# Supplementary Note: Edits to a Three-Residue-Numbered Helical Minibinder Interface on an AlpA Family Phage Regulatory Protein

The target is an AlpA family phage regulatory protein from Alteromonadaceae.

Target sequence: MTDVTILRLPEVLLKSGSKRSTLWQHIKAGLFVPPIKLGGRSSGFIKHEVDAIIAAHAVGMDDKEVKDLVVKLVEKRKESASKLLQELVA

Starting binder sequence: SNPSSERMAQEFVDVLVRNHGSPRANRVIDRVWDRLEARASLRAMERVARLLARKARALGYPESLLDLTEAMEFYADDYRARLEEEAAQ

Predicted complex (target, then binder):
């Protein structure tokens, strides 16, 4: 069973060591994963995606490599959700 | 409304608008939000976002000011959601 943990903005800033402006810039530039909507105006981040990006920086990935990772993380996010929804409605 | 909170929001908006698109913009943004968080003032956070949106419109939608407005809306929404979750248990 894969646990999906949601992090709020303060938790992401703490784990990444980033300031709000830096994190927002990275999201806009494709260097960080976008948040997911949780209903109403609420948003959050998927913890394993945040951890993957932190690990990428720890091993010295450059901006292009991190952007490629972000694309893959978002694609996997969509694939996992799509698979689950197909199983529920089938 | 609280006149102190409204005056504070206007002062923050003035500083943010003066610095949007500059090399100092990120530092100003972080300092403004740190001060808003320290005061735990959701009303001020939401007022800053609204005033920025109005100023962006008045100035012809400069990209850096639109981006700043979107960021402040996101931060205010995150704070509101956390408060509502605490109240709901």
């Amino acid at each position: 069973m894969t646990d999906v943990t949601i992090l709020r903005l303060p938790e992401v800033l703490l784990k990444s060591g980033s300031k709000r402006s830096t994190l927002w810039q990275h999201i806009k530039a494709g260097l960080f994963v976008p948040p997911i909507k949780l209903g109403g105006r609420s948003s959050g981040f998927i913890k394993h995606e945040v951890d993957a990006i932190i690990a990428a920086h720890a091993v010295g990935m450059d901006d292009k490599e991190v952007k490629d990772l972000v694309v893959k993380l978002v694609e996997k996010r969509k694939e996992s959700a799509s698979k689950l929804l197909q199983e529920l409605v089938a | 409304s609280n006149p102190s909170s409204e005056r504070m929001a206007q002062e923050f908006v003035d500083v943010l608008v003066r610095n949007h698109g500059s090399p100092r913009a990120n530092r100003v943004i972080d300092r403004v939000w740190d001060r808003l968080e320290a005061r735990a003032s959701l009303r001020a956070m939401e007022r800053v976002a609204r005033l920025l949106a109005r100023k962006a419109r008045a100035l012809g939608y400069p990209e850096s000011l639109l981006d700043l407005t979107e960021a402040m809306e996101f931060y205010a929404d995150d704070y509101r959601a956390r408060l509502e979750e605490e109240a709901a248990q």

Structures and binding outcomes alike are computed here; no laboratory affinity measurement supports either.

## Candidate 1: D30L and D67N

Binding to the target is assessed for the D30L and D67N variant; it is predicted to bind far less strongly than the starting design, the best design so far. D30 lies on binder helix 2, where its side chain hydrogen-bonds to both the backbone and the side chain of target S21 and rests against target K19. D67, on helix 4, only grazes target W24 and K28. The variant's complex is not predicted with confidence, so its new contacts cannot be read. Leucine cannot form hydrogen bonds through its side chain, which probably hurts at position 30, though the share due to D67N is unresolved. The starting design is retained.

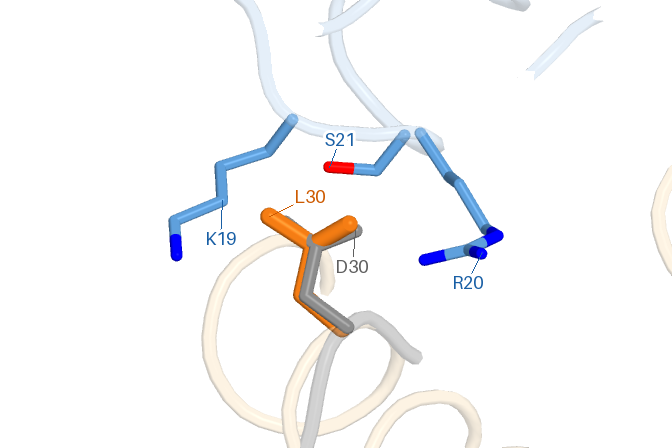
D30L laid onto the earlier design's pose, with the old side chain in gray, the new one in orange, and target residues K19, R20 and S21 in blue. These views use one predicted model apiece and draw its polar contacts as dashes; the text counts only contacts that most of the models share.

## Candidate 2: E37R and D77V

The E37R and D77V variant is predicted to bind the target much worse than the best design so far. In that design, E37 on helix 2 forms a salt bridge with target R20, and D77 on helix 4 forms one with target R41. The model gives no reliable placement for either replacement. The likely problem is charge: arginine at 37 would face another positive residue, while valine at 77 has no charge to offer R41. The two edits arrive together, so their separate costs remain unknown. Neither is carried forward.

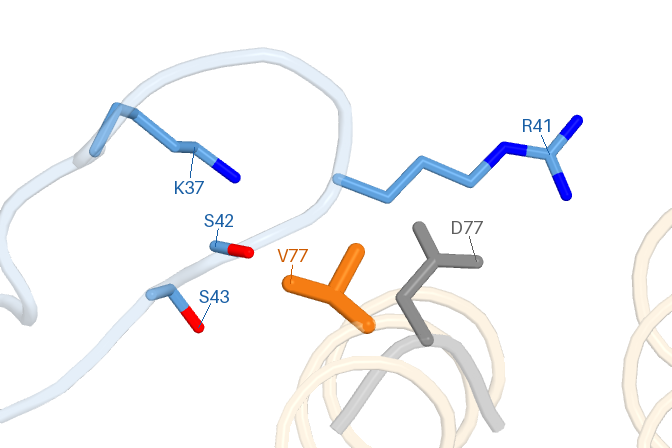
D77V, shown with target residues K37, R41, S42 and S43.

## Candidate 3: D30N and D77E

Scoring D30N with D77E suggests poorer predicted binding to the target than the best design so far, by a plain margin. Both positions are polar before and after the change. D30 begins with its hydrogen bonds to target S21 and its contact with K19; D77 begins with its salt bridge to target R41. The interface of the variant is not modelled confidently. Asparagine is close to aspartate in size but lacks its negative charge, a plausible loss beside K19. Glutamate keeps the charge on a longer side chain, and whether that matters here cannot be separated out. The starting design remains the reference.

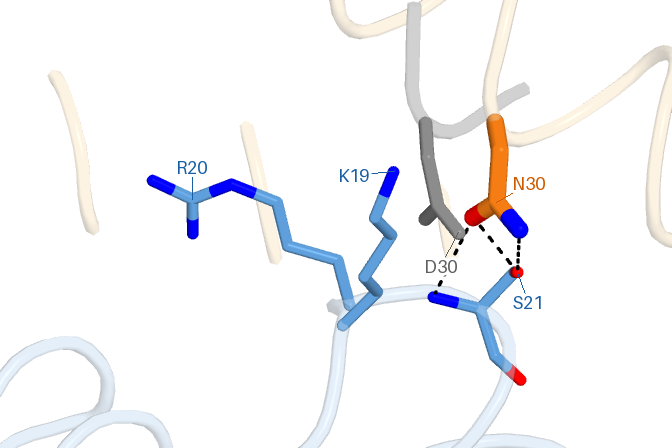
D30N, shown with target residues K19, R20 and S21.

## Candidate 4: E37Y, E70L and R82Y

Flagging E37Y, E70L and R82Y together: the variant is probably much looser than the best design so far, as predicted. Before the edits, E37 pairs with target R20, while E70 on helix 4 forms a salt bridge with target K28 and lies against W24. R82, farther along the same helix, touches target R8 and P10. No trustworthy arrangement is predicted afterwards. Tyrosine and leucine carry no negative charge, so the loss of both acidic partners is a reasonable explanation. R82Y may add to the damage or not; nothing here isolates it. All three edits are dropped.

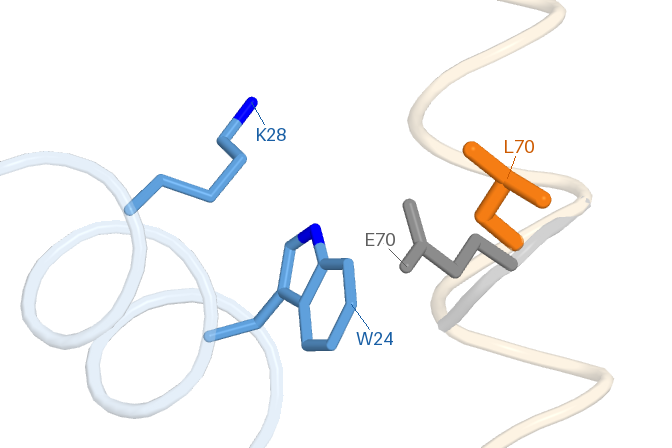
E70L, shown with target residues W24 and K28.

## Candidate 5: D30E and F74L

Binding to the target is assessed for the D30E and F74L variant; it is predicted to bind far less strongly than the best design so far. D30 supplies the hydrogen bonds to target S21. F74, on helix 4, sits among target L9, W24, P35 and F45, a largely nonpolar group. The variant has no dependable predicted pose. Leucine is nonpolar but lacks phenylalanine's aromatic ring, so it may fill this site less well. Glutamate preserves the charge of D30 but is longer. Either change could contribute, and the pair does not show which dominates. The starting design stands.

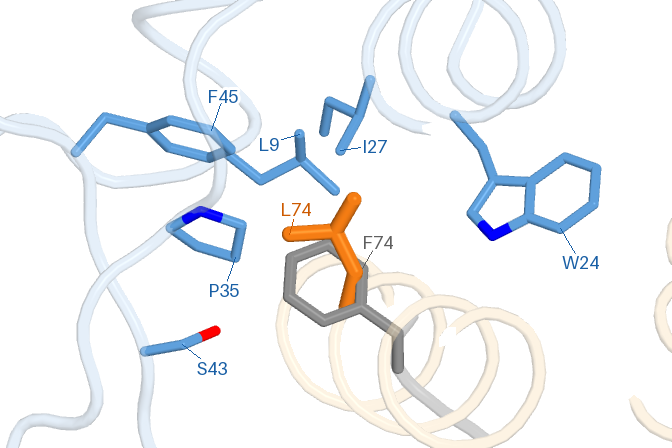
F74L, shown with target residues L9, W24, I27, P35, S43 and F45.

## Candidate 6: N26E and D30N

The N26E and D30N variant is predicted to bind the target worse than the best design so far, again by a plain margin. These residues share helix 2 and both meet target S21. N26 also hydrogen-bonds to target Q25, while D30 hydrogen-bonds to S21 and touches K19. The new contacts are too uncertain to interpret. The edits move a negative charge from position 30 to position 26, and its absence near K19 may be unfavorable. D30N accompanies a loss for the second time, but with a different partner each time and never alone. The earlier sequence is kept.

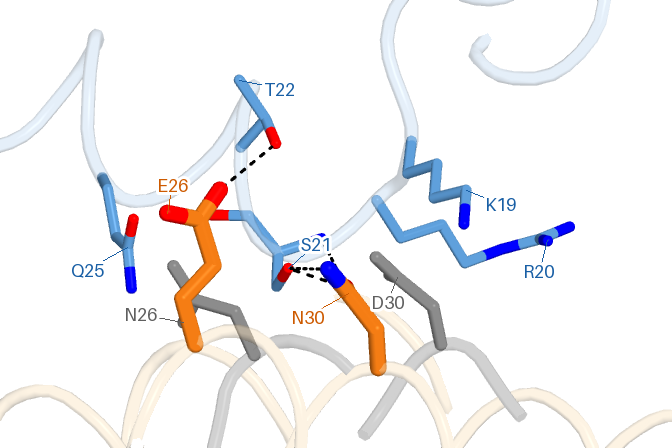
N26E and D30N, shown with target residues K19, R20, S21, T22 and Q25.

## Candidate 7: D67F and A71G

Scoring D67F with A71G suggests better predicted binding to the target than the starting design. Both edits are on helix 4. D67 previously has only a marginal contact with target W24 and K28; F67 lies against W24, Q25 and K28, and its backbone hydrogen-bonds to W24. At position 71, the change from alanine to glycine reduces contact with W24 to a trace. Elsewhere, A81 gains contact with target R41 and E85 a hydrogen bond to S42. The larger, nonpolar F67 plausibly helps by covering more of the target, but A71G is not tested separately. Both edits enter the new best design so far.

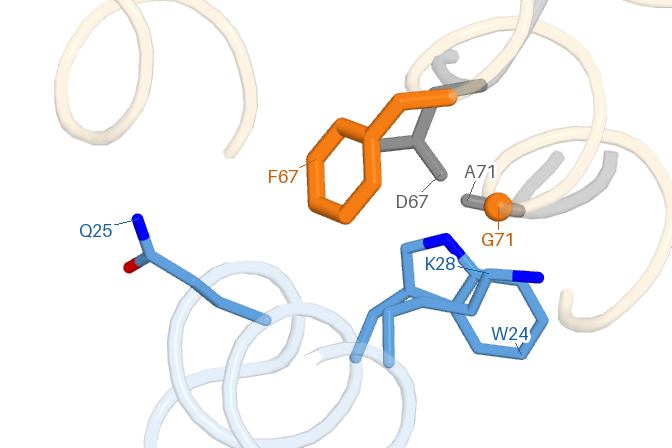
D67F and A71G, shown with target residues W24, Q25 and K28.

## Candidate 8: F67V and M72F

Flagging F67V with M72F: the variant is probably much tighter than the best design so far, as predicted. V67 keeps the backbone hydrogen bond to target W24 and the contact with K28, but gives up F67's side-chain contacts with W24 and Q25. Residue 72, also on helix 4, has no steady target contact before or after. Nearby, F74 reaches target S43 and Y75 gains contact with W24. Against these gains, D30 loses its packing contact with S21, and R82 comes near the like-charged R20. The contacts do not account clearly for so large a gain, nor do they divide it between the edits. V67 and F72 are carried forward.

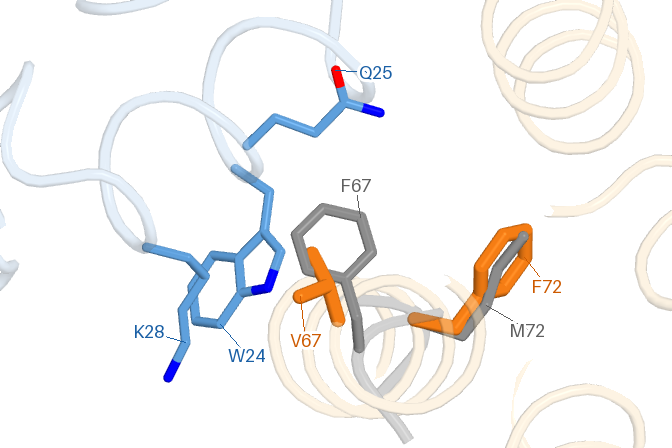
F67V and M72F, shown with target residues W24, Q25 and K28.

## Candidate 9: W33I and Y75M

Binding to the target is assessed for the W33I and Y75M variant; it is predicted to bind far less strongly than the best design so far. On helix 2, residue 33 touches target R20 both as tryptophan and as isoleucine. The clearer change is on helix 4: Y75 contacts target L9, R20 and W24 and hydrogen-bonds to the backbone of R20, whereas M75 retains only contact with R20. D78 also loses its contact with L9. Methionine has neither an aromatic ring nor a hydroxyl group, which fits the lost contacts. W33I may still carry some of the cost. The best design so far is unchanged.

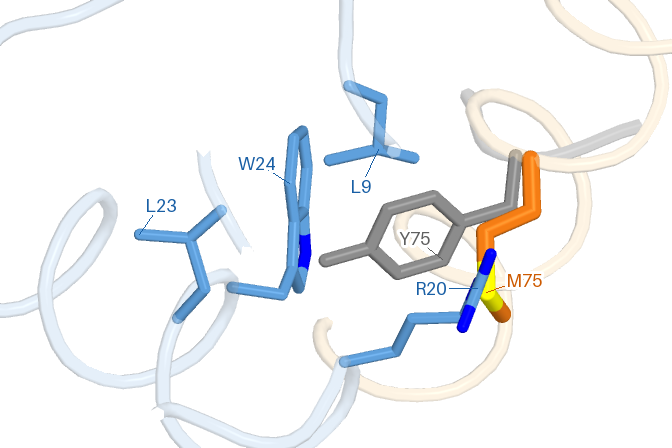
Y75M, shown with target residues L9, R20, L23 and W24.

## Candidate 10: E46A, G71S and A81L

The E46A, G71S and A81L variant is predicted to bind the target much worse than the best design so far. E46, on helix 3, has no steady target contact, and neither does its alanine replacement. S71 gains contact with target W24, while L81 keeps contact with R41 but loses S42. D34 gains a salt bridge with R20, yet I29 loses S21, V67 loses its backbone hydrogen bond to W24, and Y75 loses contact with W24. Added bulk at 71 and 81 may disturb the fit of helix 4, although the three edits are not separated. None is retained.

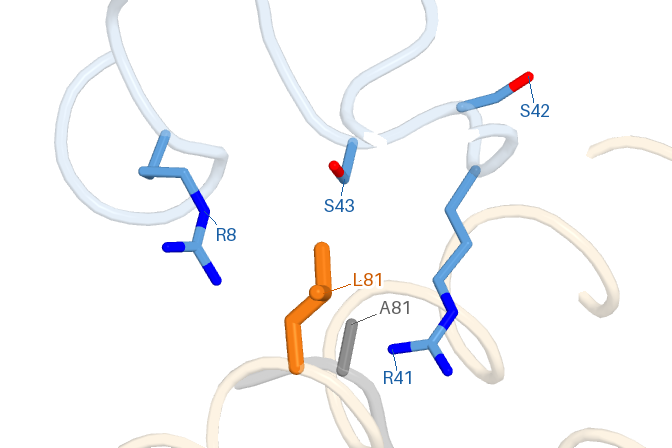
A81L, shown with target residues R8, R41, S42 and S43.

## Candidate 11: I29F, Y61G and S64D

Scoring I29F, Y61G and S64D together suggests better predicted binding to the target than the best design so far. I29 on helix 2 touches target S21; F29 touches both S21 and R20. Position 61, in a loop, and position 64, on helix 4, have no steady target contact in either version. N26 exchanges its side-chain hydrogen bond to Q25 for a backbone hydrogen bond to S21, and D30 regains its packing contact with S21. The larger aromatic side chain at 29 is a plausible source of benefit, but the contacts cannot rule out effects from Y61G or S64D. All three edits enter the new best design so far.

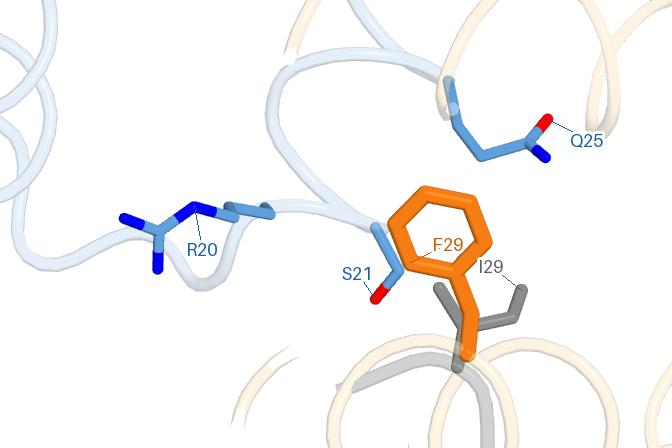
I29F, shown with target residues R20, S21 and Q25.

## Candidate 12: N26S, D30M and D78I

Flagging N26S, D30M and D78I together: the variant is probably much looser than the best design so far, as predicted. N26 and D30 both engage target S21 from helix 2, N26 through a backbone hydrogen bond and D30 through its side chain. D78, on helix 4, touches target L9. The altered interface is not predicted reliably. Methionine at 30 cannot replace aspartate's charge or its side-chain hydrogen bonds to S21, a likely weakness. The contributions of N26S and D78I stay open, including whether a nonpolar residue near L9 has any merit. The best design so far holds.

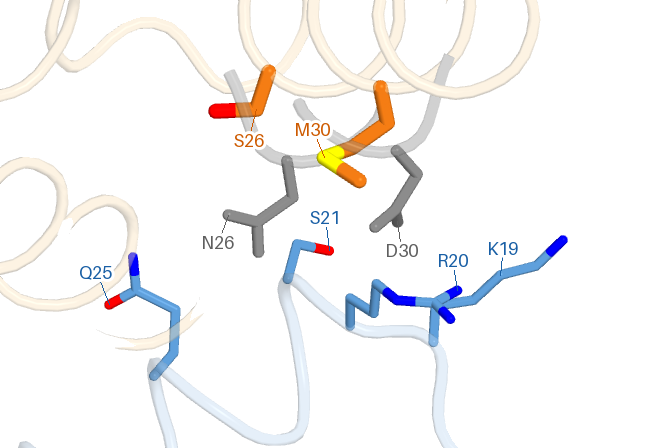
N26S and D30M laid onto the earlier design's pose, with target residues K19, R20, S21 and Q25.

## Candidate 13: S4V and R31E

Binding to the target is assessed for the S4V and R31E variant; it is predicted to bind about as strongly as the best design so far. S4 is on helix 1 and R31 on helix 2. Neither has a steady target contact, and the same is true of V4 and E31. Their distance from the interface plausibly explains the small effect, even though R31E reverses a charge. This result concerns the pair, so small opposing effects cannot be excluded. With no predicted gain, the edits are not carried forward.

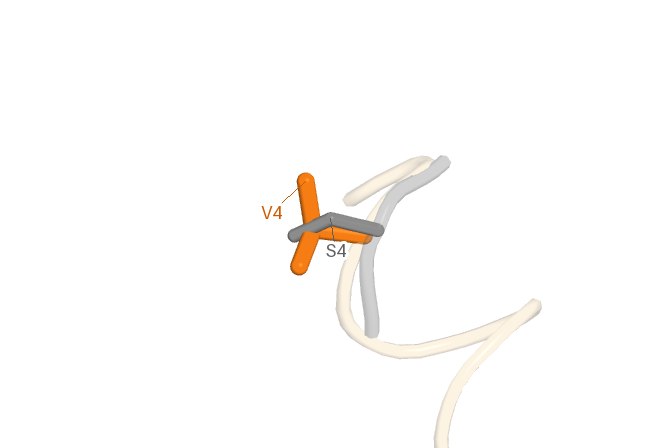
S4V, with no target residue close enough to be drawn.

## Candidate 14: E70V, F74D and Y75G

The E70V, F74D and Y75G variant is predicted to bind the target much worse than the best design so far. The three neighboring positions on helix 4 do different work: E70 forms a salt bridge with target K28, F74 meets L9, W24, P35, S43 and F45, and Y75 hydrogen-bonds to the backbone of R20 while touching L9 and W24. The variant's pose is unreliable. Aspartate puts a charge where F74 meets a mostly nonpolar surface, and glycine removes Y75's side chain altogether; both are plausible losses alongside that of E70's charge. The combined result cannot rank them. The edits are discarded.

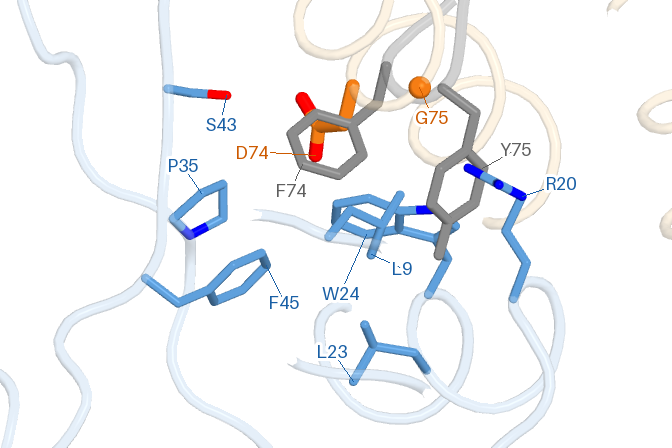
F74D and Y75G, shown with target residues L9, R20, L23, W24, P35, S43 and F45.

## Candidate 15: D30S and R80Q

Scoring D30S with R80Q suggests far poorer predicted binding to the target than the best design so far. D30 forms its hydrogen bonds to target S21 beside K19. R80, on helix 4, lies against target R41 despite their like charges. The model does not settle where the new side chains go. Serine can hydrogen-bond, but it is smaller than aspartate and uncharged, so it may not reproduce D30's role. Replacing R80 with neutral glutamine removes a like-charge pair, yet any benefit is not enough to rescue the combination. D30 and R80 both remain.

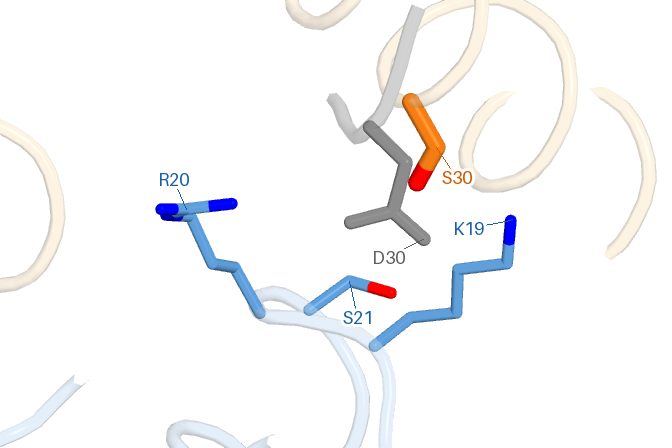
D30S laid onto the earlier design's pose, with target residues K19, R20 and S21.

## Candidate 16: E70F and Y75D

Flagging E70F with Y75D: the variant is probably much looser than the best design so far, as predicted. E70 contributes a salt bridge with target K28 and contact with W24. Y75 touches L9, R20 and W24 and hydrogen-bonds to the backbone of R20. No confident arrangement replaces these contacts. Phenylalanine could suit an aromatic neighbor such as W24, but it cannot supply the charge for K28; aspartate is smaller than tyrosine and has no ring. These losses offer a reasonable joint explanation, without showing which edit costs more. The best design so far is retained.

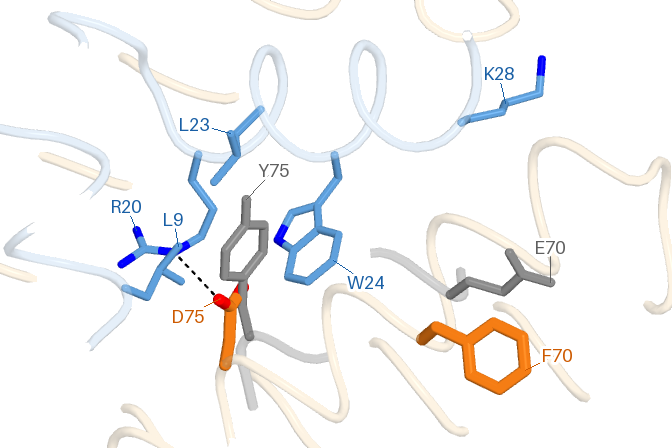
E70F and Y75D, shown with target residues L9, R20, L23, W24 and K28.

## Candidate 17: E37D and G71Y

Binding to the target is assessed for the E37D and G71Y variant; it is predicted to bind far less strongly than the best design so far. E37 forms a salt bridge with target R20 from helix 2, while G71 on helix 4 has only slight contact with W24. The replacement contacts are not resolved. Aspartate keeps the negative charge but is shorter, and tyrosine is far bulkier than glycine, so reach at 37 and crowding at 71 are both possible causes. The pair does not distinguish them. Neither edit is carried forward.

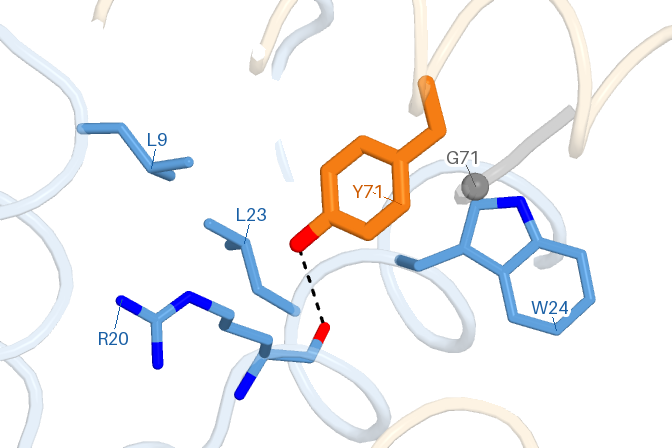
G71Y, shown with target residues L9, R20, L23 and W24.

## Final design

The overall best is candidate 11, which carries I29F, Y61G, S64D, D67V, A71G and M72F relative to the start. It is predicted to bind far better than the starting design, with a confidently modelled interface.

Final binder sequence: SNPSSERMAQEFVDVLVRNHGSPRANRVFDRVWDRLEARASLRAMERVARLLARKARALGGPEDLLVLTEGFEFYADDYRARLEEEAAQ

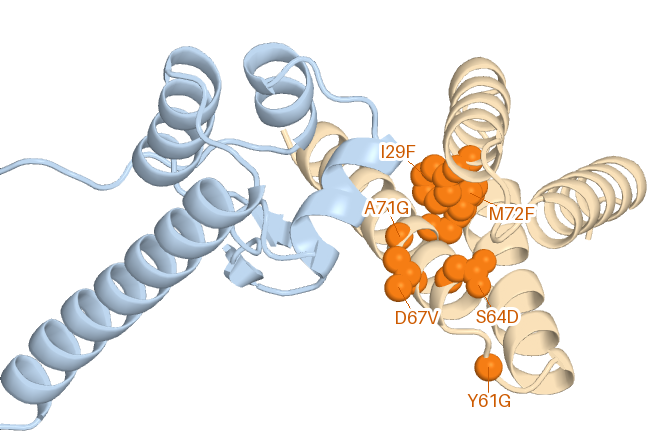
The whole final complex, with the target in pale blue, the binder in pale orange, and side chains that differ from the start as orange spheres.

## What this target wants from a binder

The predictions favor a two-helix interface. On helix 2, D30 is the acidic, hydrogen-bonding contact for target S21 beside K19; leucine, asparagine, glutamate, methionine and serine all accompany losses there, though always with other edits. E37 supplies negative charge to target R20, and the shorter aspartate is no proven substitute. Phenylalanine at 29 is favored as part of a successful combination.

On helix 4, the predictions favor keeping F74 as an aromatic residue against L9, W24, P35 and F45, and Y75 as an aromatic residue that can also hydrogen-bond to the backbone of R20. E70 and D77 offer acidic partners to K28 and R41. Nonpolar replacements at 70 and 77 are best avoided, while the cost of glutamate at 77 is uncertain. Position 67 favors a nonpolar side chain in the combinations tested, with valine in the best design. Small residues look safer at 71 and 81, but serine at 71 also appears in a losing combination, so size alone is not a guarantee.

Positions without target contact still deserve care: M72F, Y61G and S64D belong to improved combinations whose contacts do not reveal their individual effects. The clearest overall preference is to preserve the matched charges and the aromatic contacts together, rather than trade one for the other.